# Reshaping a minibinder against dTDP-6-deoxy-L-hexose 3-O-methyltransferase

Target, the alphaproteobacterial methyltransferase: MKKKLLDIKKNFDYENAYMLSAPVERIGKLVSRFELFNKIKAIPGEIIECGVFKGSSLSQFVKLRALYGHSSSKKIIAFDTFGKFPEKCSSDDKKYLKNFTSEAGNQSIEKNKLLKIFKELGVDKNLELIKGNILKTLPQFIKSNKHIKISLLHIDVDTYEPTKICLDILYPHVVKNGVVILDDYGAFPGANKAIDEFFSNKPNVIKSLPYSSYISYVIK

Starting binder, 64 residues in three helices: MGLDYLAYPTPDPKINREKRRLFKEYDREWDRLVKKYGQSGNPALSKALIKNKDKLFERVKRLR

The two are predicted to dock like this:
């Protein structure tokens, strides 16, 4: 069974249903991503999202980029399986991943479905969706993009190995005053381990916004 | 992915009030732990944050 594409006749129903049903914590996450995007809107560099899932944060970023007139100057590159989650992870993370997937599912939005949605909204310009296991696709990407500069890096890949590779490969390309969003900090032990190891010999401070304990970030 | 996916309301108002109370406790403890440890790359902080998450998860799970 293929999931139904969004029913265009229900657009206002979707908006109203979200606004009425979303708890304060979910609104806080939305506001947090807006505030973090605003920190880099005047800074040169691309936007990279590692881990897309259902596309909520990516959708917010493509729309903020369009709203601020940066669609040509800031490419968005997103890495995800765009399908089922990878089966292998460290034993430390298995329990936490199962807890999440039991509530939210283990299937990302399909790449072509997401592209079609963005095309219908006119926000698909200067966007690259890279399908596959990030442990393989990210090293291949950087070989062809050795000089990439990143203003916003969003890491949301849950477990140790993907988090580690995102930091090891992409953090050096983040520009001064660029923002790194650490979505899984405090939530997944493997993500925490990778983050703690990476920043153990660096002077940076992991921050959170005053109104939300659900998004952590670093300013480079 | 934090725990905020658990914050959505249920049909039971009594459960919803208790969930909001538990999330406020979680937020206060998060702030206290960050202030107490204050260091990047400190495994004591990240371990304590996981324990705080586990406590919230189990307490919310019991409400169901």
């Amino acid at each position: 069974m293929k999931k139904k594409l969004l029913d265009i006749k229900k657009n206002f129903d979707y908006e109203n249903a979200y606004m009425l049903s979303a708890p304060v914590e979910r609104i806080g996450k939305l506001v947090s991503r807006f505030e973090l995007f605003n920190k880099i809107k005047a800074i040169p560099g691309e936007i990279i999202e590692c881990g897309v899932f259902k596309g909520s944060s990516l959708s917010q970023f493509v729309k903020l980029r369009a709203l601020y007139g940066h669609s040509s100057s800031k490419k968005i590159i997103a890495f995800d399986t765009f399908g089922k989650f990878p089966e292998k992870c460290s034993s430390d993370d298995k329990k936490y991943l199962k807890n999440f997937t039991s509530e939210a599912g283990n299937q990302s939005i399909e790449k072509n479905k997401l592209l079609k949605i963005f095309k219908e909204l006119g926000v698909d310009k200067n966007l690259e969706l890279i399908k596959g296991n990030i442990l393989k696709t990210l090293p291949q990407f950087i070989k062809s993009n050795k000089h990439i500069k990143i203003s916003l890096l969003h890491i949301d890949v849950d477990t140790y190995e993907p988090t580690k590779i995102c930091l090891d490969i992409l953090y050096p390309h983040v520009v001064k005053n660029g923002v790194v969003i650490l979505d899984d900090y405090g939530a997944f032990p493997g993500a925490n381990k990778a983050i703690d190891e990476f920043f153990s010999n660096k002077p940076n401070v992991i921050k959170s916004l005053p109104y939300s304990s659900y998004i952590s970030y670093v300013i480079k | 992915m934090g725990l905020d996916y658990l914050a959505y309301p249920t049909p039971d108002p009594k459960i919803n009030r208790e969930k909001r109370r538990l999330f406020k406790e979680y937020d206060r403890e998060w702030d206290r732990l960050v202030k107490k440890y204050g260091q990047s790359g400190n495994p004591a902080l990240s371990k304590a944050l996981i324990k705080n998450k586990d406590k919230l998860f189990e307490r919310v799970k019991r409400l169901r």

The site combined helices, loops and strands of the target. The binder's N-terminus sat by target Asp183 and Asp184, its first helix by Arg26 and Glu103, and its second by Ser213 and Tyr214. Its third helix ran along target Tyr96 and the loop beginning at Tyr185.

All structures and outcomes here were computed, with none measured in the lab. Each trial made one or more replacements in the template, the best design up to that point, and was compared with it. Replaced residues always belong to the binder.

## Leu3 to Ile, Asp4 to Glu, Lys53 to His and Phe57 to Arg

These four replacements gave a predicted gain and became the template. In the first helix, Asp4 had formed a salt bridge with target Arg26; the longer Glu reached Lys29 as well. Ile3 made no stable contact.

In the third helix, His53 gave up the lysine's hydrogen bond to the target's Ala187 backbone but added packing against Tyr96. Arg57 kept the phenylalanine's contact with target Asn99, adding a hydrogen bond there and a salt bridge to Glu103. Better charge pairing may have helped, though no replacement was tested alone.

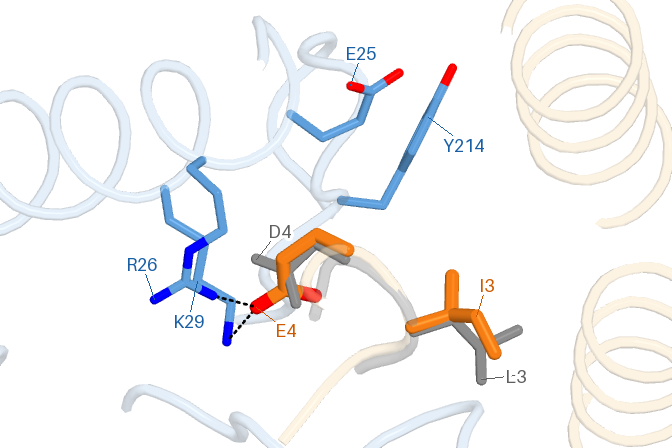
Asp4 to Glu and Leu3 to Ile, with old side chains in gray, new ones in orange, and target Glu25, Arg26, Lys29 and Tyr214 in blue. Here and below, any dashes link polar atoms that lie close in one sampled model; the discussion ignores those that don't recur across predictions.

## Leu49 to Thr and Arg62 to Lys

This pair was computed to be favorable and was carried forward. Leu49, in the third helix, had rested on target Tyr185 and Gly186, whereas the smaller Thr hydrogen-bonded to Asn192. Neither residue at position 62 held a contact, making position 49 the likelier contributor. The gain came even though binder Arg57 lost its salt bridge.

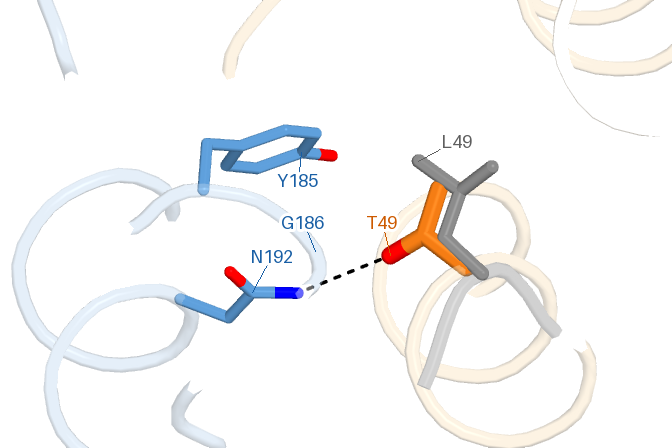
Leu49 to Thr beside target Tyr185, Gly186 and Asn192.

## Asp31 to Leu and Asp54 to Glu

The result was a predicted loss, so the template stayed. Position 31, in the second helix, only grazed the target with either side chain. Glu54, in the third, kept the aspartate's hydrogen bond and packing with target Tyr96. Small contacts shifted elsewhere, but none clearly explained the loss.

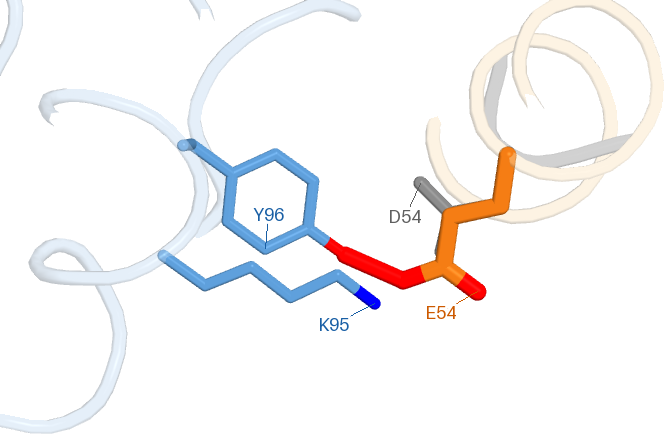
Asp54 to Glu near target Lys95 and Tyr96.

## Met1 to Tyr

Tyrosine at the N-terminus was computed to be unfavorable and was dropped. Like Met, it lay against target Phe100, with backbone hydrogen bonds to Asp156, Asp183 and Asp184. The ring gained no new partner, and the nearly unchanged contacts left the loss unexplained.

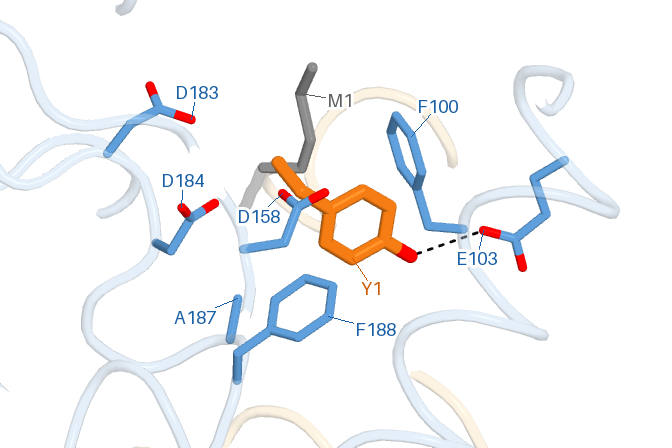
Met1 to Tyr among target Phe100, Asp183, Asp184 and Phe188.

## Gly41 to Ile

This replacement brought a predicted gain and entered the template. Gly41, in the loop between the second and third helices, had hardly reached the target. Ile settled against target Ile195, Phe199, Asn204, Val205 and Ile206, while neighboring binder Ser40 lost contacts, including a hydrogen bond. Covering this largely hydrophobic patch probably outweighed that cost.

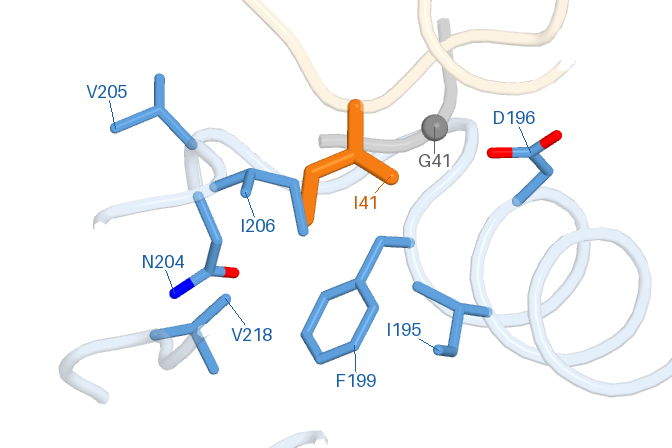
Gly41 to Ile with target Ile195, Phe199, Asn204, Val205 and Ile206.

## Thr49 to Val

Valine was computed to be neutral, and Thr was retained. Val has nearly the same shape but no hydroxyl, so it lost the hydrogen bond to target Asn192 and leaned on Tyr185 and Gly186 instead. Binder Ser46 picked up a bond to Asn192. The threonine's hydrogen bond thus appeared dispensable.

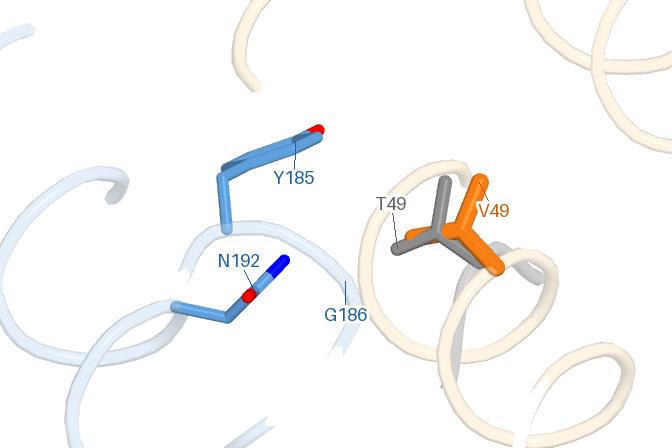
Thr49 to Val beside target Tyr185, Gly186 and Asn192.

## Trp30 to Tyr

A large predicted loss followed, and Trp stayed. From the second helix, Trp30 had packed against target Tyr185 and Ser213 and hydrogen-bonded to Ser208. Tyr kept Ser213 and bonded to Ser216, but no longer reached Tyr185. The broader indole ring probably filled this space in a way that a single ring could not.

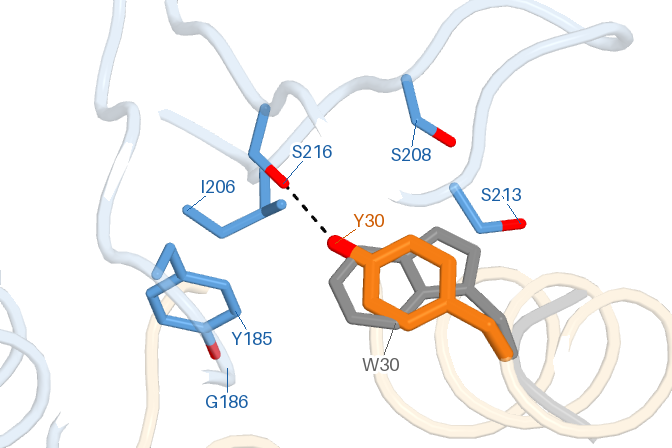
Trp30 to Tyr among target Tyr185, Ser208, Ser213 and Ser216.

## Phe23 to Trp and Leu45 to Val

Together these were computed to be strongly unfavorable and were discarded. Phe23, in the second helix, had lain against target Glu25 and Tyr214, and Leu45, in the third, against Tyr185 and Ile206. The variant could not be placed reliably on the target. Crowding by Trp or a gap left by Val could be responsible.

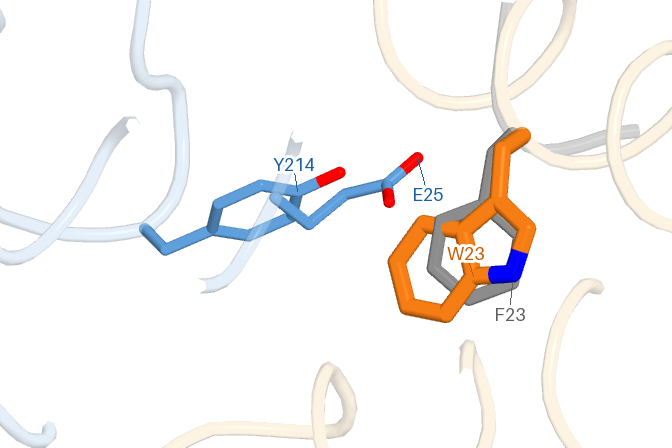
Phe23 to Trp near target Glu25 and Tyr214.

## Glu4 to Leu and Asp27 to Phe

The prediction showed no real change, and the template stood. Leu4 gave up the salt bridges to target Arg26 and Lys29 but packed against Glu25, Lys29 and Tyr214. In the second helix, Phe27 traded hydrogen bonds to target Ser213 and Tyr214 for packing, and removed a negative charge near Glu25. New packing and reduced repulsion may have offset the missing polar bonds.

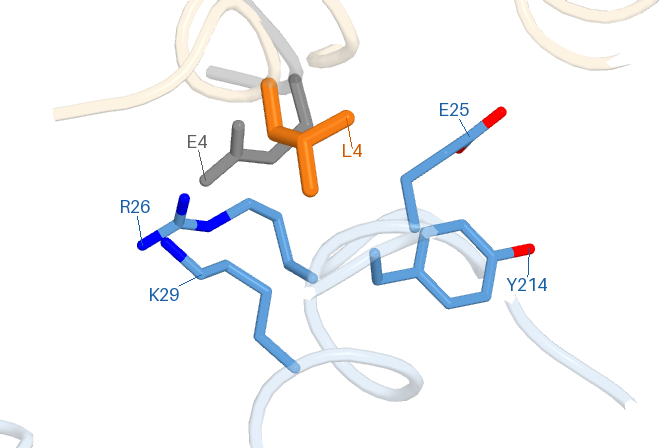
Glu4 to Leu with target Glu25, Arg26, Lys29 and Tyr214.

## Ile41 to Arg and Asn42 to Gly

These loop replacements produced a large predicted loss and were rejected. Of the isoleucine's partners on the target, Arg kept only Ile206. Position 42 merely brushed target Asp196 before and after. A charged side chain was probably a poor match for the hydrophobic patch, although Gly may also have loosened the loop.

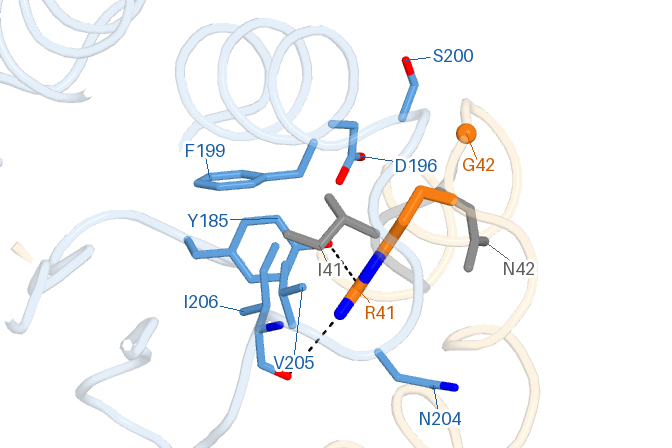
Ile41 to Arg and Asn42 to Gly near target Asp196, Phe199 and Ile206.

## Met1 to Lys, Ile3 to Glu, Tyr26 to Lys and Ile50 to Leu

This set was computed to be strongly unfavorable, leaving the template unchanged. Met1 had touched target Phe100, Ile3 had met Tyr214, and Tyr26 had covered Ser213 and Tyr214. Ile50, in the third helix, had nestled between target Tyr96 and the Gly186 to Pro189 stretch. No dependable binding arrangement emerged. Putting charges at three packing positions may have hurt, but the reshaped position 50 could also have contributed.

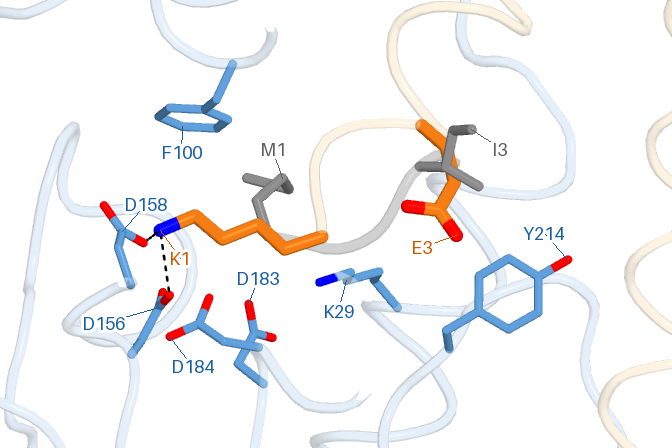
Met1 to Lys and Ile3 to Glu near target Phe100, Asp183, Asp184 and Tyr214.

## Tyr8 to Leu and Asp54 to Leu

The two leucines led to a large predicted loss and were not kept. Tyr8, just after the first helix, had packed against target Ser21, Pro23 and Arg26, while Asp54 had hydrogen-bonded to Tyr96. Leu offers neither a flat ring nor a hydrogen-bonding side chain. With the variant's position on the target uncertain, the cause could not be narrowed down.

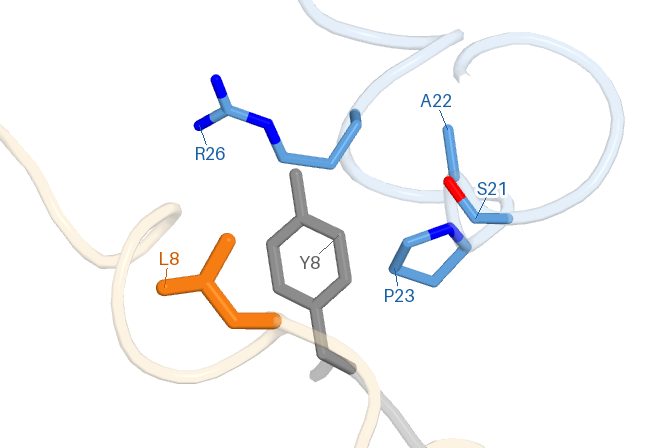
Tyr8 to Leu beside target Ser21, Ala22, Pro23 and Arg26.

## Pro43 to Tyr

Tyrosine here was computed to be unfavorable, so Pro remained. Both residues made only glancing contact with target Asp196, and binder Ser46 exchanged a hydrogen bond to target Tyr185 for one to Asn192. Proline often suits the start of a helix, so it may have helped set up the third.

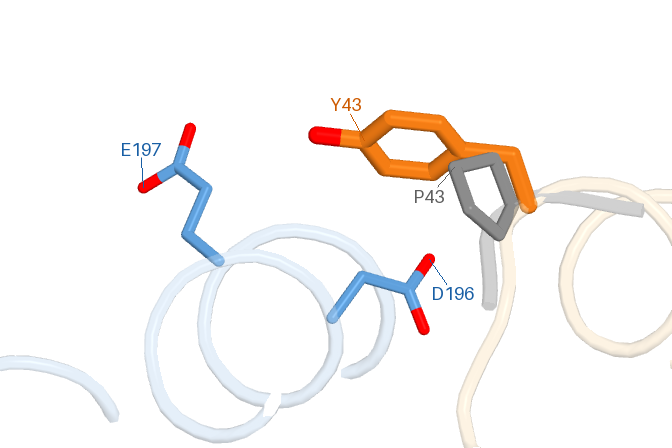
Pro43 to Tyr near target Asp196 and Glu197.

## Tyr26 to Val and Ile41 to Leu

A large loss was predicted for this pair, which was set aside. Tyr26, in the second helix, had lain over target Ser213 and Tyr214, and Ile41 on the patch around Phe199. No trustworthy model of the complex resulted. Val lacks the ring's reach and Leu branches differently from Ile, so either could have spoiled the fit.

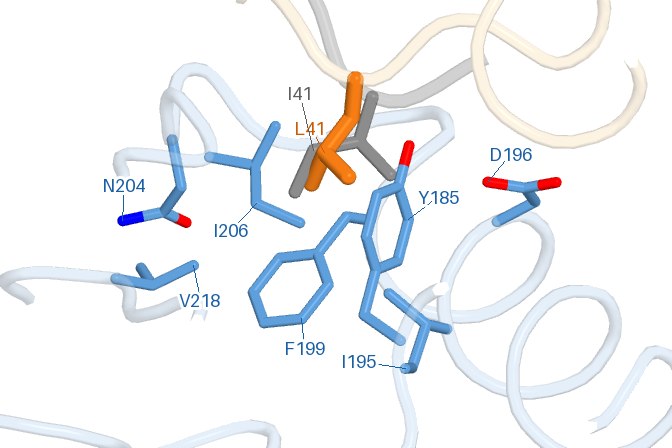
Ile41 to Leu with target Ile195, Phe199 and Ile206.

## Leu45 to Gly and His53 to Pro

These replacements were computed to be highly unfavorable and went no further. Leu45 had bridged target Tyr185 and Ile206, and His53 had touched Tyr96 and Ala187. The variant's placement was again uncertain. Gly and Pro both tend to destabilize helices, so the third helix itself may have suffered.

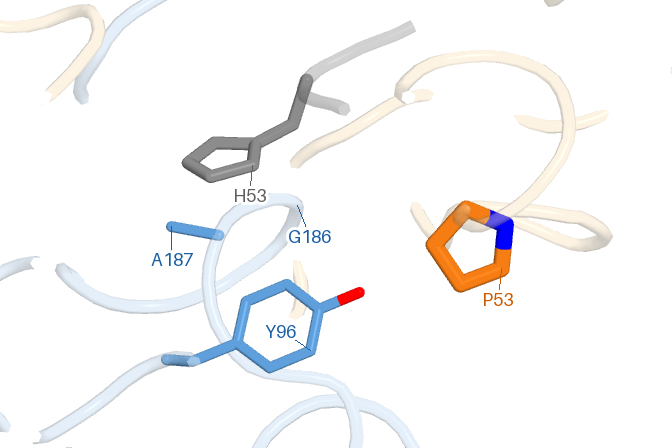
His53 to Pro, laid onto the earlier design's pose, near target Tyr96, Gly186 and Ala187.

## Val34 to Leu and Arg57 to His

This combination yielded a predicted gain and became the template. Val34, in the second helix, had scarcely reached target Ile206, but the longer Leu packed against it. His57 preserved the arginine's contact with target Asn99, and binder Lys61 gained a salt bridge to Glu103. Either the added packing or the new charge pair could account for the gain.

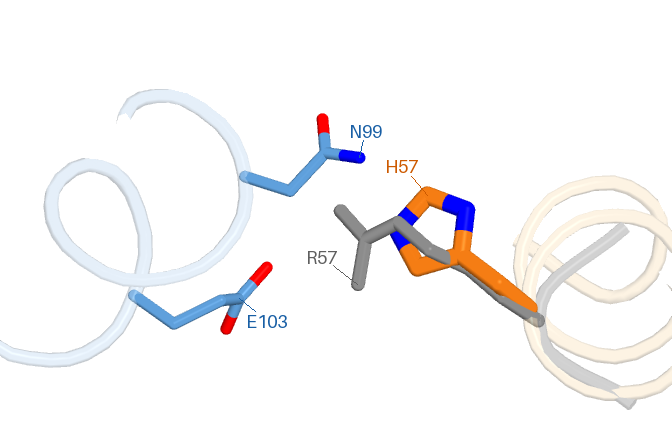
Arg57 to His beside target Asn99 and Glu103.

## Met1 to Trp

Tryptophan made no appreciable predicted difference, and Met was kept. Trp preserved the backbone hydrogen bonds and the contact with target Phe100, while swapping Phe53 for Arg26. Since this larger ring was tolerated, bulk alone seems unlikely to explain the earlier loss with Tyr.

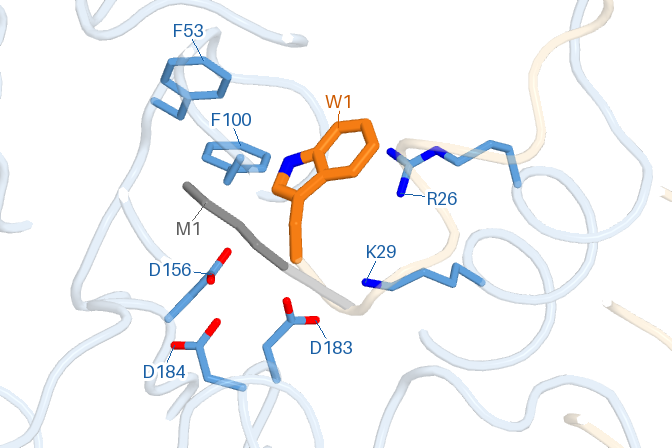
Met1 to Trp among target Arg26, Phe53, Phe100, Asp156, Asp183 and Asp184.

## Asp54 to Gln

The outcome was a predicted loss, and Asp stayed. Gln still touched target Tyr96 but lost the hydrogen bond. Farther away, binder Leu34 and Leu45 lost packing on target Ile206 as binder Gln39 moved in. The Glu variant had also fared worse despite keeping its bond, so the short length of Asp may matter, although that trial included another replacement.

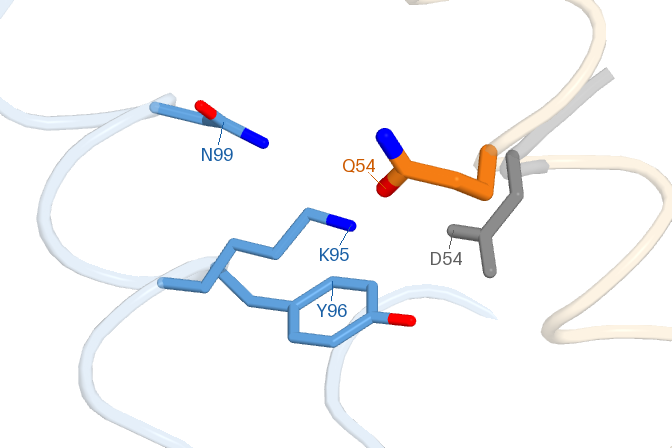
Asp54 to Gln near target Lys95, Tyr96 and Asn99.

## The resulting design

The best design came from the Val34 to Leu and Arg57 to His trial: MGIEYLAYPTPDPKINREKRRLFKEYDREWDRLLKKYGQSINPALSKATIKNHDKLHERVKKLR

It differed from the start at Ile3, Glu4, Leu34, Ile41, Thr49, His53, His57 and Lys62. Together these gave a large predicted gain and a confidently modelled interface.

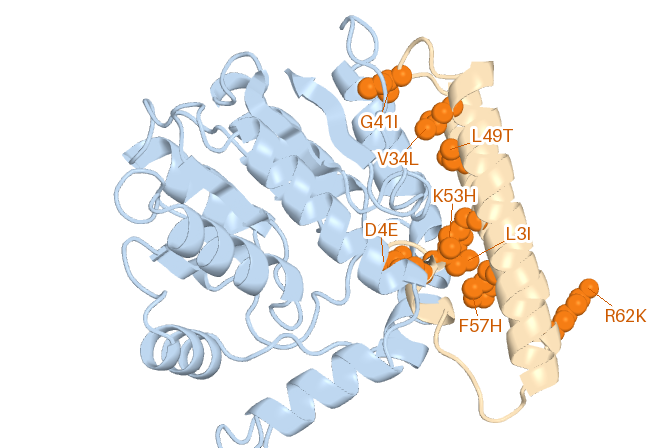
The final complex, with the target in pale blue, the binder in pale orange, and side chains that differ from the start as orange spheres.

## What this target wants from a binder

The predictions favor hydrophobic cover around target Phe199, Ile206 and Tyr185. Binder Ile41 and Trp30 have the clearest support, each from a single replacement, with Leu34 and Leu45 packing alongside. They also favor short Asp54 against target Tyr96, Pro43 in the third helix, and Met or Trp at position 1, whose backbone bonds to the target's aspartates.

Binder Tyr8, Phe23, Tyr26 and Ile50 look worth preserving for their packing, though they were only changed in combination. Position 49 accepted a small branched side chain, polar or not, and positions 4 and 27 together tolerated either acidic or hydrophobic residues.

The predictions argue against shrinking the aromatic side chains, putting charges at hydrophobic contacts, using Tyr at position 1, or introducing Gly and Pro within the third helix.